User: The target is a DUF3158 family protein from Enterobacterales, possibly just one domain of it, and the binder is a 64-residue minibinder.

Target sequence: MNNDDNEESAARKSSLKGLLKAFKGKGELKALVQELREARIELQQRQPMLKQAVYELPGRNVPLILCSNPARSGVSYLRWRNLDNNRSGSVALQEAIQQPDASDELRDALMALEWRRQVLNTQLSVVIFMLRRIQPLTTRV

Starting design: MNKEIDKLFEQLVSILGSDEAKDLYKSFKEQVKKGKINEKKEIIYLLKMMKIIIDVIEKKEEEN

In silico complex, binder last:
Amino acid sequence: MNNDDNEESAARKSSLKGLLKAFKGKGELKALVQELREARIELQQRQPMLKQAVYELPGRNVPLILCSNPARSGVSYLRWRNLDNNRSGSVALQEAIQQPDASDELRDALMALEWRRQVLNTQLSVVIFMLRRIQPLTTRV
Amino acid sequence: MNKEIDKLFEQLVSILGSDEAKDLYKSFKEQVKKGKINEKKEIIYLLKMMKIIIDVIEKKEEEN
């Protein structure tokens, strides 16, 4: 059971394990850049999977979606949006969680998705920031 | 330069709340105050952030 769920988790861990190996080793900066690019691709590929998970929420009476919002760097990050009133971000999420007729199952699923959203966005931000700092160093040597 | 890393640290601490995340942020702030932060050390701190995130994900999966 958990092993089937671990295939997706293992794939995520395997891309990030490349980063951990570069951290532990004395690899060249070019090798670290390559691992960061691969991690960026895998993290970006997680975005549509998380967007799809919203449509599978129990009780499908919530008008929330996850949208890809571009940042100034051109990289997109996931953000909540309420399709009925166009509110976004934490306000949109909190309104759904605070509905008195929301089941505990729905509330737990929303909070789990919010945690995954925050983690994914943070991982991507860290990878993007590291790429910006390291890539110029590979051309200066 | 340090403001973007501070924002990432604040996000990390807010999401995880772990003592490891808070200690890493405290260590980073001390190095900034001492003027000891350079590009290489910034990368090391960012890699340590990723390690903390990965460790938390693994612990959460084990608890489930």
């Amino acid at each position: 059971m958990n092993n089937d769920d671990n295939e997706e988790s293992a794939a995520r861990k395997s891309s990030l394990k490349g980063l951990l190996k570069a951290f532990k080793g004395k690899g060249e900066l070019k090798a670290l850049v390559q691992e960061l690019r691969e991690a960026r691709i895998e993290l970006q590929q997680r975005q549509p999977m998380l967007k799809q998970a919203v449509y599978e929420l129990p009780g499908r009476n919530v008008p929330l979606i996850l949208c890809s919002n571009p940042a100034r760097s051109g990289v997109s990050y996931l953000r909540w949006r309420n399709l009925d009133n166009n509110r976004s971000g934490s306000v949109a999420l909190q309104e759904a969680i605070q509905q008195p007729d929301a089941s505990d199952e729905l509330r737990d699923a929303l909070m789990a998705l919010e945690w995954r959203r925050q983690v994914l966005n943070t991982q991507l931000s860290v990878v993007i920031f590291m790429l910006r700092r390291i890539q110029p160093l590979t051309t200066r040597v | 330069m340090n403001k973007e890393i501070d924002k990432l640290f604040e996000q990390l601490v807010s999401i995880l709340g772990s003592d490891e995340a808070k200690d890493l942020y405290k260590s980073f702030k001390e190095q900034v105050k001492k003027g000891k932060i350079n590009e290489k050390k910034e990368i090391i701190y960012l890699l340590k952030m990723m390690k903390i995130i990965i460790d938390v994900i693994e612990k959460k999966e084990e608890e489930n």

How does this design sit on the target?

Expert: All structures here are predicted, and every effect comes from comparing modelled interfaces, not from measurement. The binder's helices 1 and 3 lie against a largely helical surface. On helix 1, E4, I5 and L8 gather around target F129, while I15 reaches target W115 and Q118. Helix 3 sets I43, L46, L47 and M50 against a patch that includes target F23, V126 and M130, then runs on toward target L16 and W115. Binder E42 and E61 form salt bridges with target R133 and K13, respectively.

User: The first candidate is I15L/I53A, which I'd write as I15->L/I53->A. I15 rests on target W115 and Q118, and I53 on target Q123. What happens?

Expert: The pair is predicted to bind better and becomes the parent sequence, the design that further swaps build on. L15 makes a backbone hydrogen bond to target W115 and packs against Q118 and V119, while A53 only grazes Q123. Binder L12 gains target T122, and binder M1 leaves target R133. Leucine's shape and the room freed by alanine may help the helices settle, but neither swap can be credited alone.

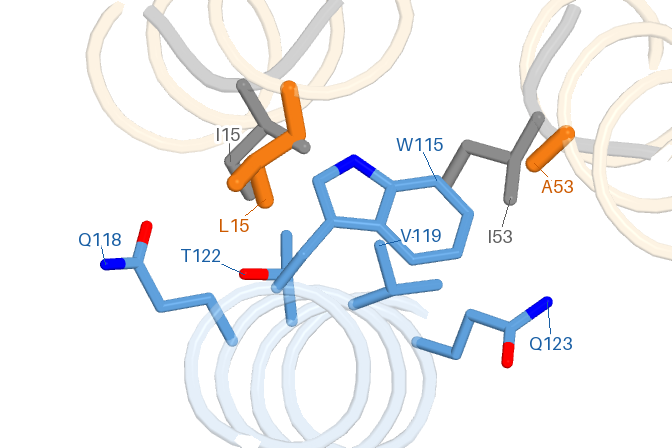
I15->L/I53->A beside target W115, Q118, V119, T122 and Q123, with old side chains gray, new ones orange and target residues blue. Only one of the repeated predictions is pictured each time, with dashes for its possible hydrogen bonds; the text follows the consensus of the predictions, so the two can differ.

User: What about L46->R, where the leucine lies against target V126, F129 and M130?

Expert: It is predicted to bind far worse. The model finds no reliable placement for this binder, so its contacts cannot be read. A long, charged side chain probably cannot be accommodated among three nonpolar neighbors.

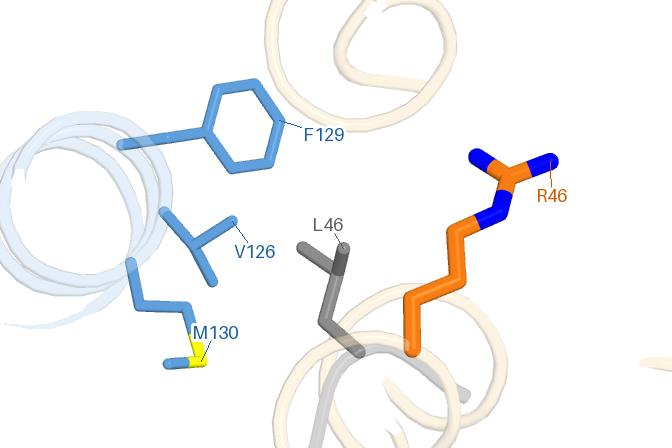
L46->R, overlaid on the parent's pose, with target V126, F129 and M130.

User: L15 has that backbone bond to target W115 and touches Q118 and V119. How does L15->E fare?

Expert: The calculation strongly disfavors it, and the binder's position is again uncertain. Glutamate has the same backbone, so the likely trouble is a carboxylate partly shielded from water where leucine offers nonpolar packing.

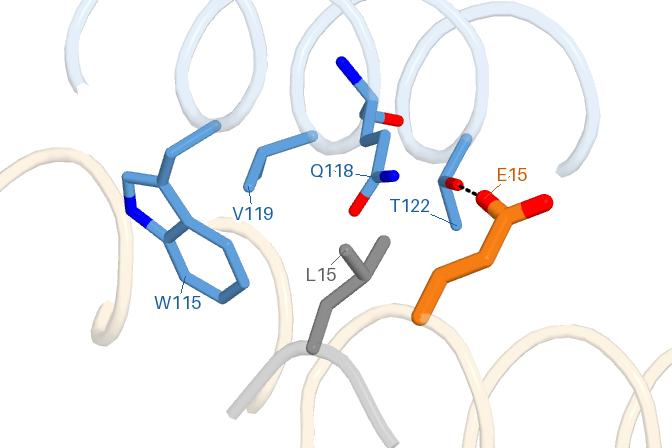
L15->E with target W115, Q118, V119 and T122.

User: In the parent sequence, E4 touches target F129 and forms a salt bridge with R132. What does E4->L do?

Expert: It is predicted to diminish binding sharply. L4 still meets target F129 but cannot pair with R132, which suggests that the charge matters more here than added hydrophobicity.

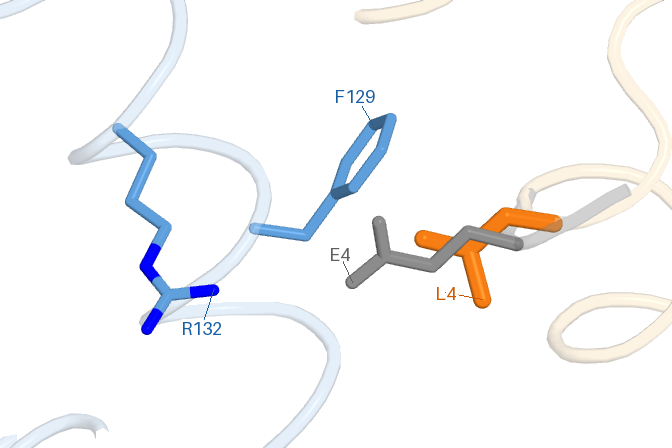
E4->L with target F129 and R132.

User: And E4->Y, putting a ring in place of that glutamate beside target F129 and R132?

Expert: It comes out behind in the prediction, though by less than leucine. Y4 keeps no consistent contact with the target. The missing salt bridge may again be the cost, but the contacts do not explain why tyrosine suffers less.

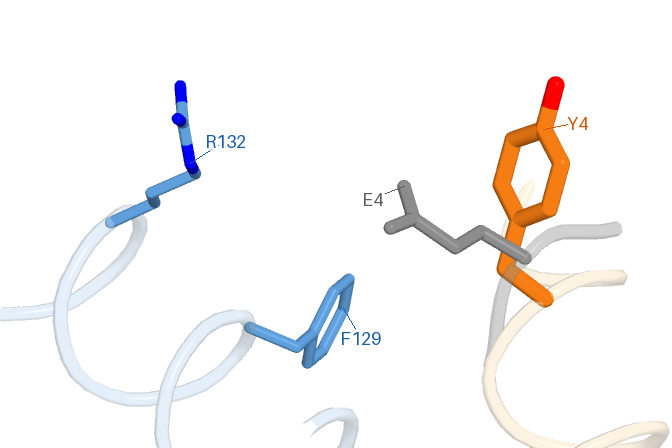
E4->Y with target F129 and R132.

User: L8, on helix 1, sits against target S125, V126 and F129. What comes of L8->E?

Expert: This is expected to hurt badly. The binder shifts, with E8 touching target F129 and forming a salt bridge to R132. Binder F9 and L12 move onto F129 as E4 and I5 leave it; I5 goes to target R133, and L12 loses target T122. The new charge pair apparently cannot make up for dislodging the leucine's packing.

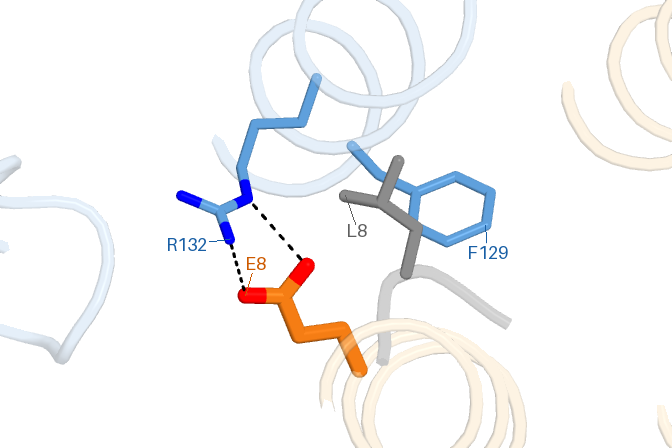
L8->E with target F129 and R132, the earlier binder overlaid on the candidate's pose.

User: Consider E4->Q/L15->V. E4 contacts target F129 and R132, and L15 contacts target W115, Q118 and V119.

Expert: Together they are predicted to bind much worse. Q4 stays on target F129 without the salt bridge. V15 keeps the backbone bond and packs against all three neighbors, and binder L12 picks up target V126. Losing the charge fits the other results at position 4, although valine's share cannot be separated out.

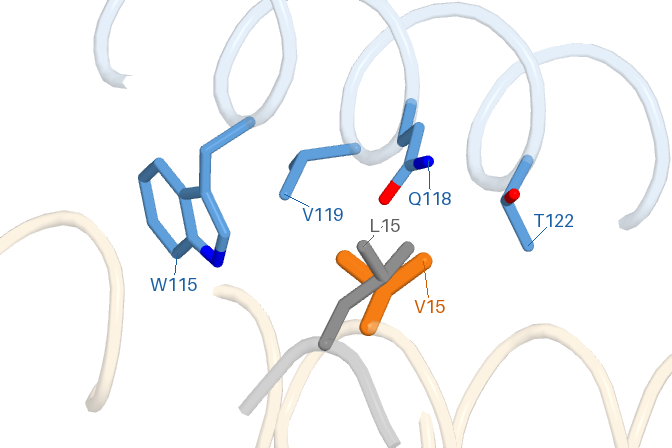
The L15->V swap with target W115, Q118, V119 and T122.

User: On helix 3, E42 pairs with target R133 and I44 leans on target F23. How about E42->D/I44->V?

Expert: That candidate falls far behind in the prediction. V44 still reaches target F23, but D42 hardly meets R133. Aspartate keeps the charge yet may be too short for the salt bridge. Both side chains shrink at once, so the cause remains open.

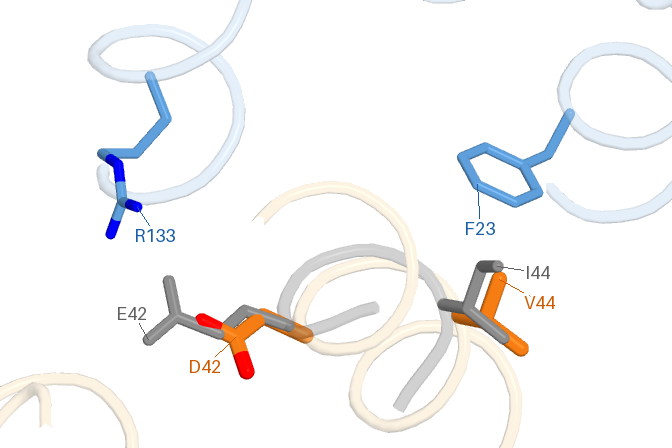
E42->D/I44->V with target F23 and R133.

User: K51 packs against target L20. What does reversing its charge with K51->E do?

Expert: It is disfavored by the calculation. E51 still touches target L20, which binder K48 now also reaches, while binder I43 loses target M130. That lost packing might contribute, but the contacts offer no clear explanation.

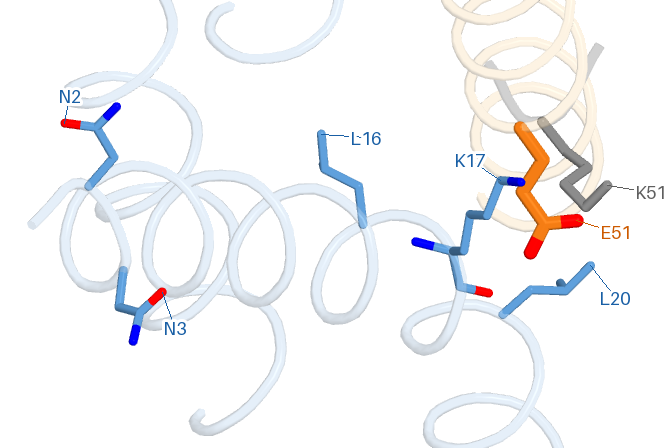
K51->E with target N2, N3, L16, K17 and L20.

User: What about L12->Q, where the leucine touches target T122?

Expert: Predicted binding is essentially unchanged, and the parent sequence keeps L12. Q12 holds on to target T122 and adds a hydrogen bond to Q123. Binder M50 trades target V126 for V127, and binder E61 pairs with target R46, while E4 loses its salt bridge to target R132. The gains may offset the losses, so that bridge is not indispensable in every setting.

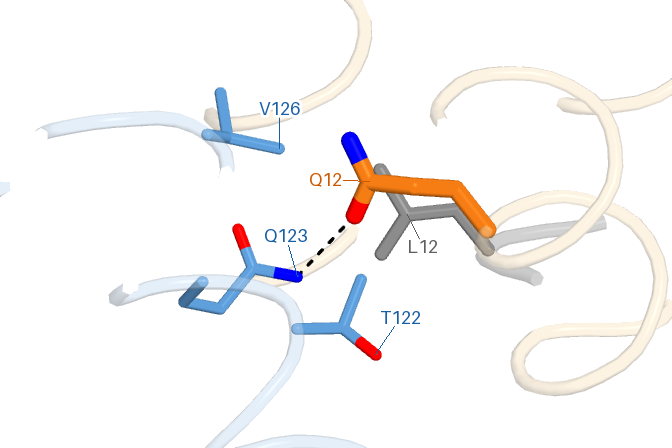
L12->Q with target T122, Q123 and V126.

User: Back at L8, with its contacts to target S125, V126 and F129, what does L8->N give?

Expert: It is predicted to diminish binding greatly. N8 hydrogen-bonds to target S125 and touches V126 but loses F129, while binder Q11 gains packing and a hydrogen bond with target T122. As with glutamate, new polar contacts seem a poor substitute for a leucine that spans all three residues.

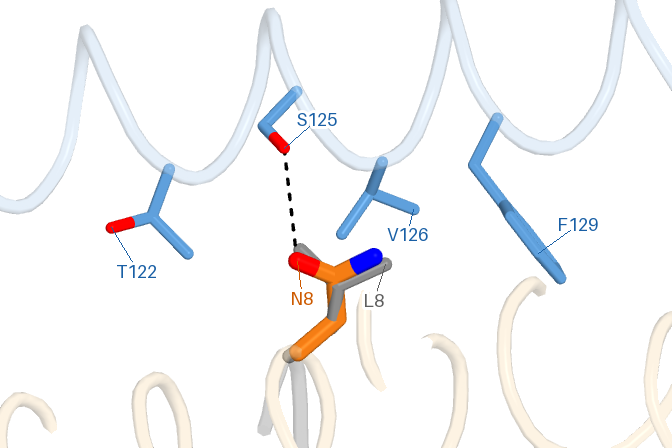
L8->N with target T122, S125, V126 and F129.

User: How does E4->I compare with the glutamate on target F129 and R132?

Expert: It is expected to hurt a great deal. I4 touches target F129 alone. Every replacement tried here gives up the negative charge, making the lost pairing with R132 the likeliest common cause.

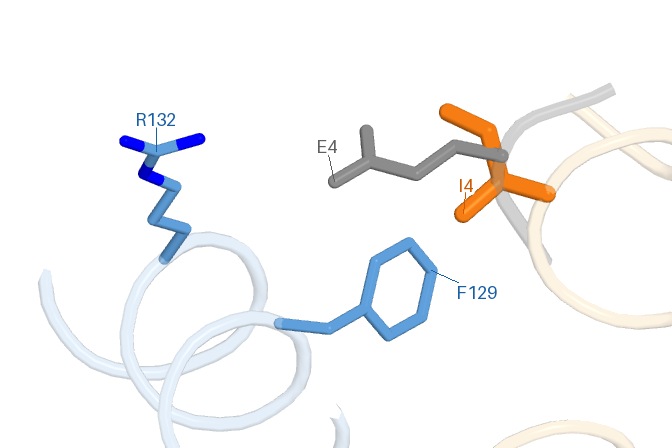
E4->I with target F129 and R132.

User: Take I5->T/L47->I. I5 lies on target F129, and L47 on target F23 and M130.

Expert: The combination is predicted to bind worse. T5 only brushes target F129, and I47 keeps F23 but loses M130. A smaller, more polar residue at 5 and altered branching at 47 both appear to thin the nonpolar packing, and either could be responsible.

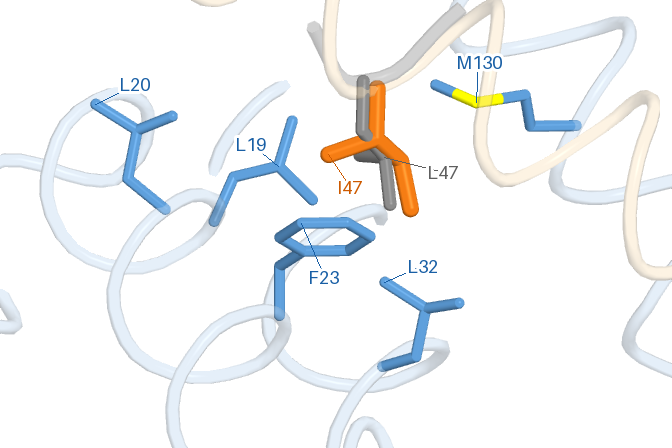
The L47->I swap with target L19, L20, F23, L32 and M130.

User: Farther along helix 3, I57 touches target V119. What is the effect of I57->V?

Expert: It is predicted to boost binding, and V57 joins L15 and A53 in the parent sequence. The valine packs against target W115 instead of V119. Being one carbon smaller may let this end of the helix fit more comfortably beside the tryptophan.

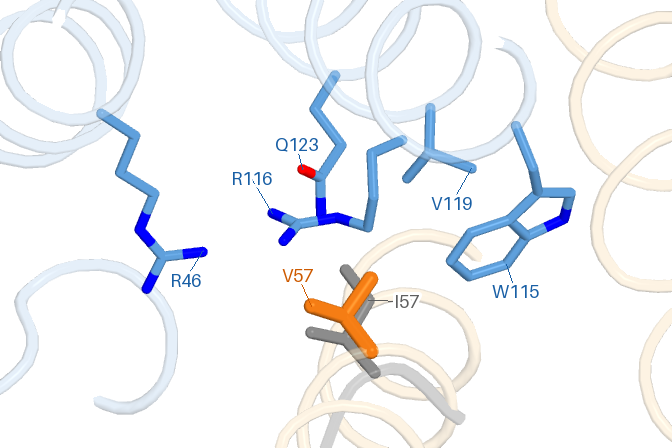
I57->V with target R46, W115, R116, V119 and Q123.

User: M50 contacts target Q123 and V126. What about M50->L?

Expert: The prediction is about level, so M50 stays. L50 keeps target Q123 but not V126; binder L47 also loses target F23, and binder K51 loses target L20. Leucine may be an adequate nonpolar stand-in, though the contacts do not show why these losses cost so little.

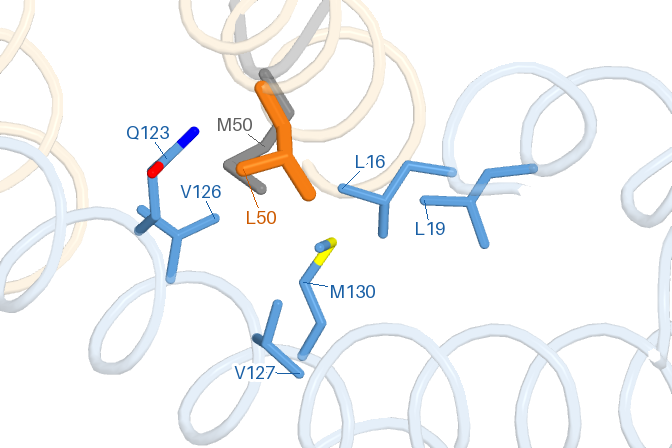
M50->L with target L16, L19, Q123, V126, V127 and M130.

User: I54 now rests against target L16 and K17. How does I54->Q do?

Expert: It comes out ahead in the prediction and is carried into the parent sequence. Q54 keeps both contacts and adds hydrogen bonds to target R46 and Q123, although binder K51 loses target L20. Glutamine probably suits this mixed site because its carbon chain can pack while its amide reaches polar partners that isoleucine cannot bond with.

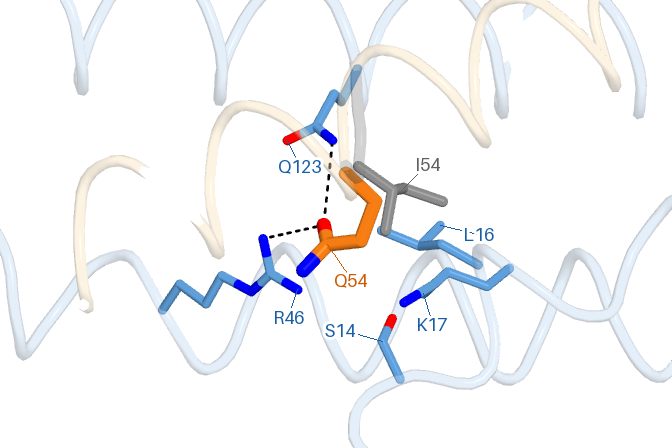
I54->Q with target S14, L16, K17, R46 and Q123.

User: A53 makes only glancing contact with target Q123. What happens with A53->F?

Expert: It is heavily disfavored by the calculation. F53 packs against target V119 and Q123, and binder L12 and L15 gain target V126 and T122, respectively, but Q54 loses its hydrogen bond to target R46. The bulky ring may push its neighbors out of their preferred arrangement, so more contact need not mean a better fit.

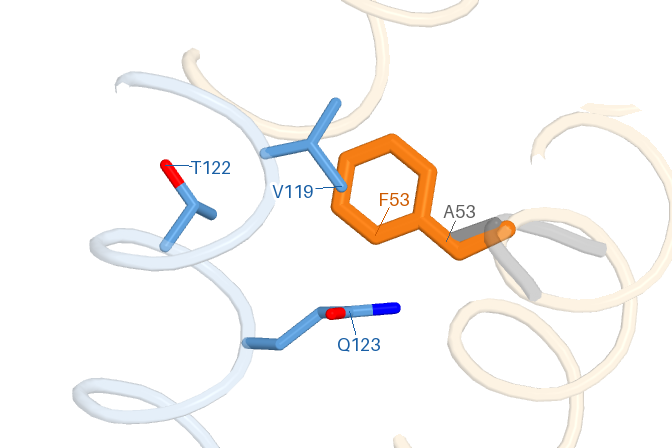
A53->F with target V119, T122 and Q123.

User: Which design is best overall?

Expert: The one carrying I15->L/I53->A/I54->Q/I57->V. It is predicted to bind far better than the starting design, and its interface is modelled with confidence.

Final sequence: MNKEIDKLFEQLVSLLGSDEAKDLYKSFKEQVKKGKINEKKEIIYLLKMMKIAQDVVEKKEEEN

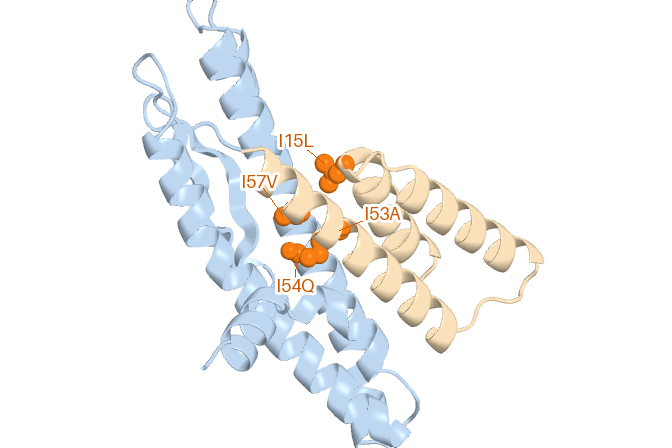
The final complex, with the target pale blue, the binder pale orange and the side chains that differ from the start as orange spheres.

User: So what does this target want from a binder?

Expert: The predictions favor a nonpolar center, with binder L8 and L46 against target V126 and F129. Binder I5, I43, L47 and M50 extend that patch toward target M130 and F23, and leucine does about as well as methionine at 50. Near target W115 and V119, they favor leucine at binder position 15 and valine at 57. A small residue appears to suit 53, though alanine arrives only as part of a pair.

Around that center, they favor polar groups with partners in reach: binder E4 with target R132, binder Q54 with target R46 and Q123, and probably binder E42 with target R133. Position 12 tolerates leucine or glutamine. The calculation disfavors charge at binder positions 8, 15 and 46, asparagine at 8, uncharged replacements at 4, glutamate at 51 and a large ring at 53.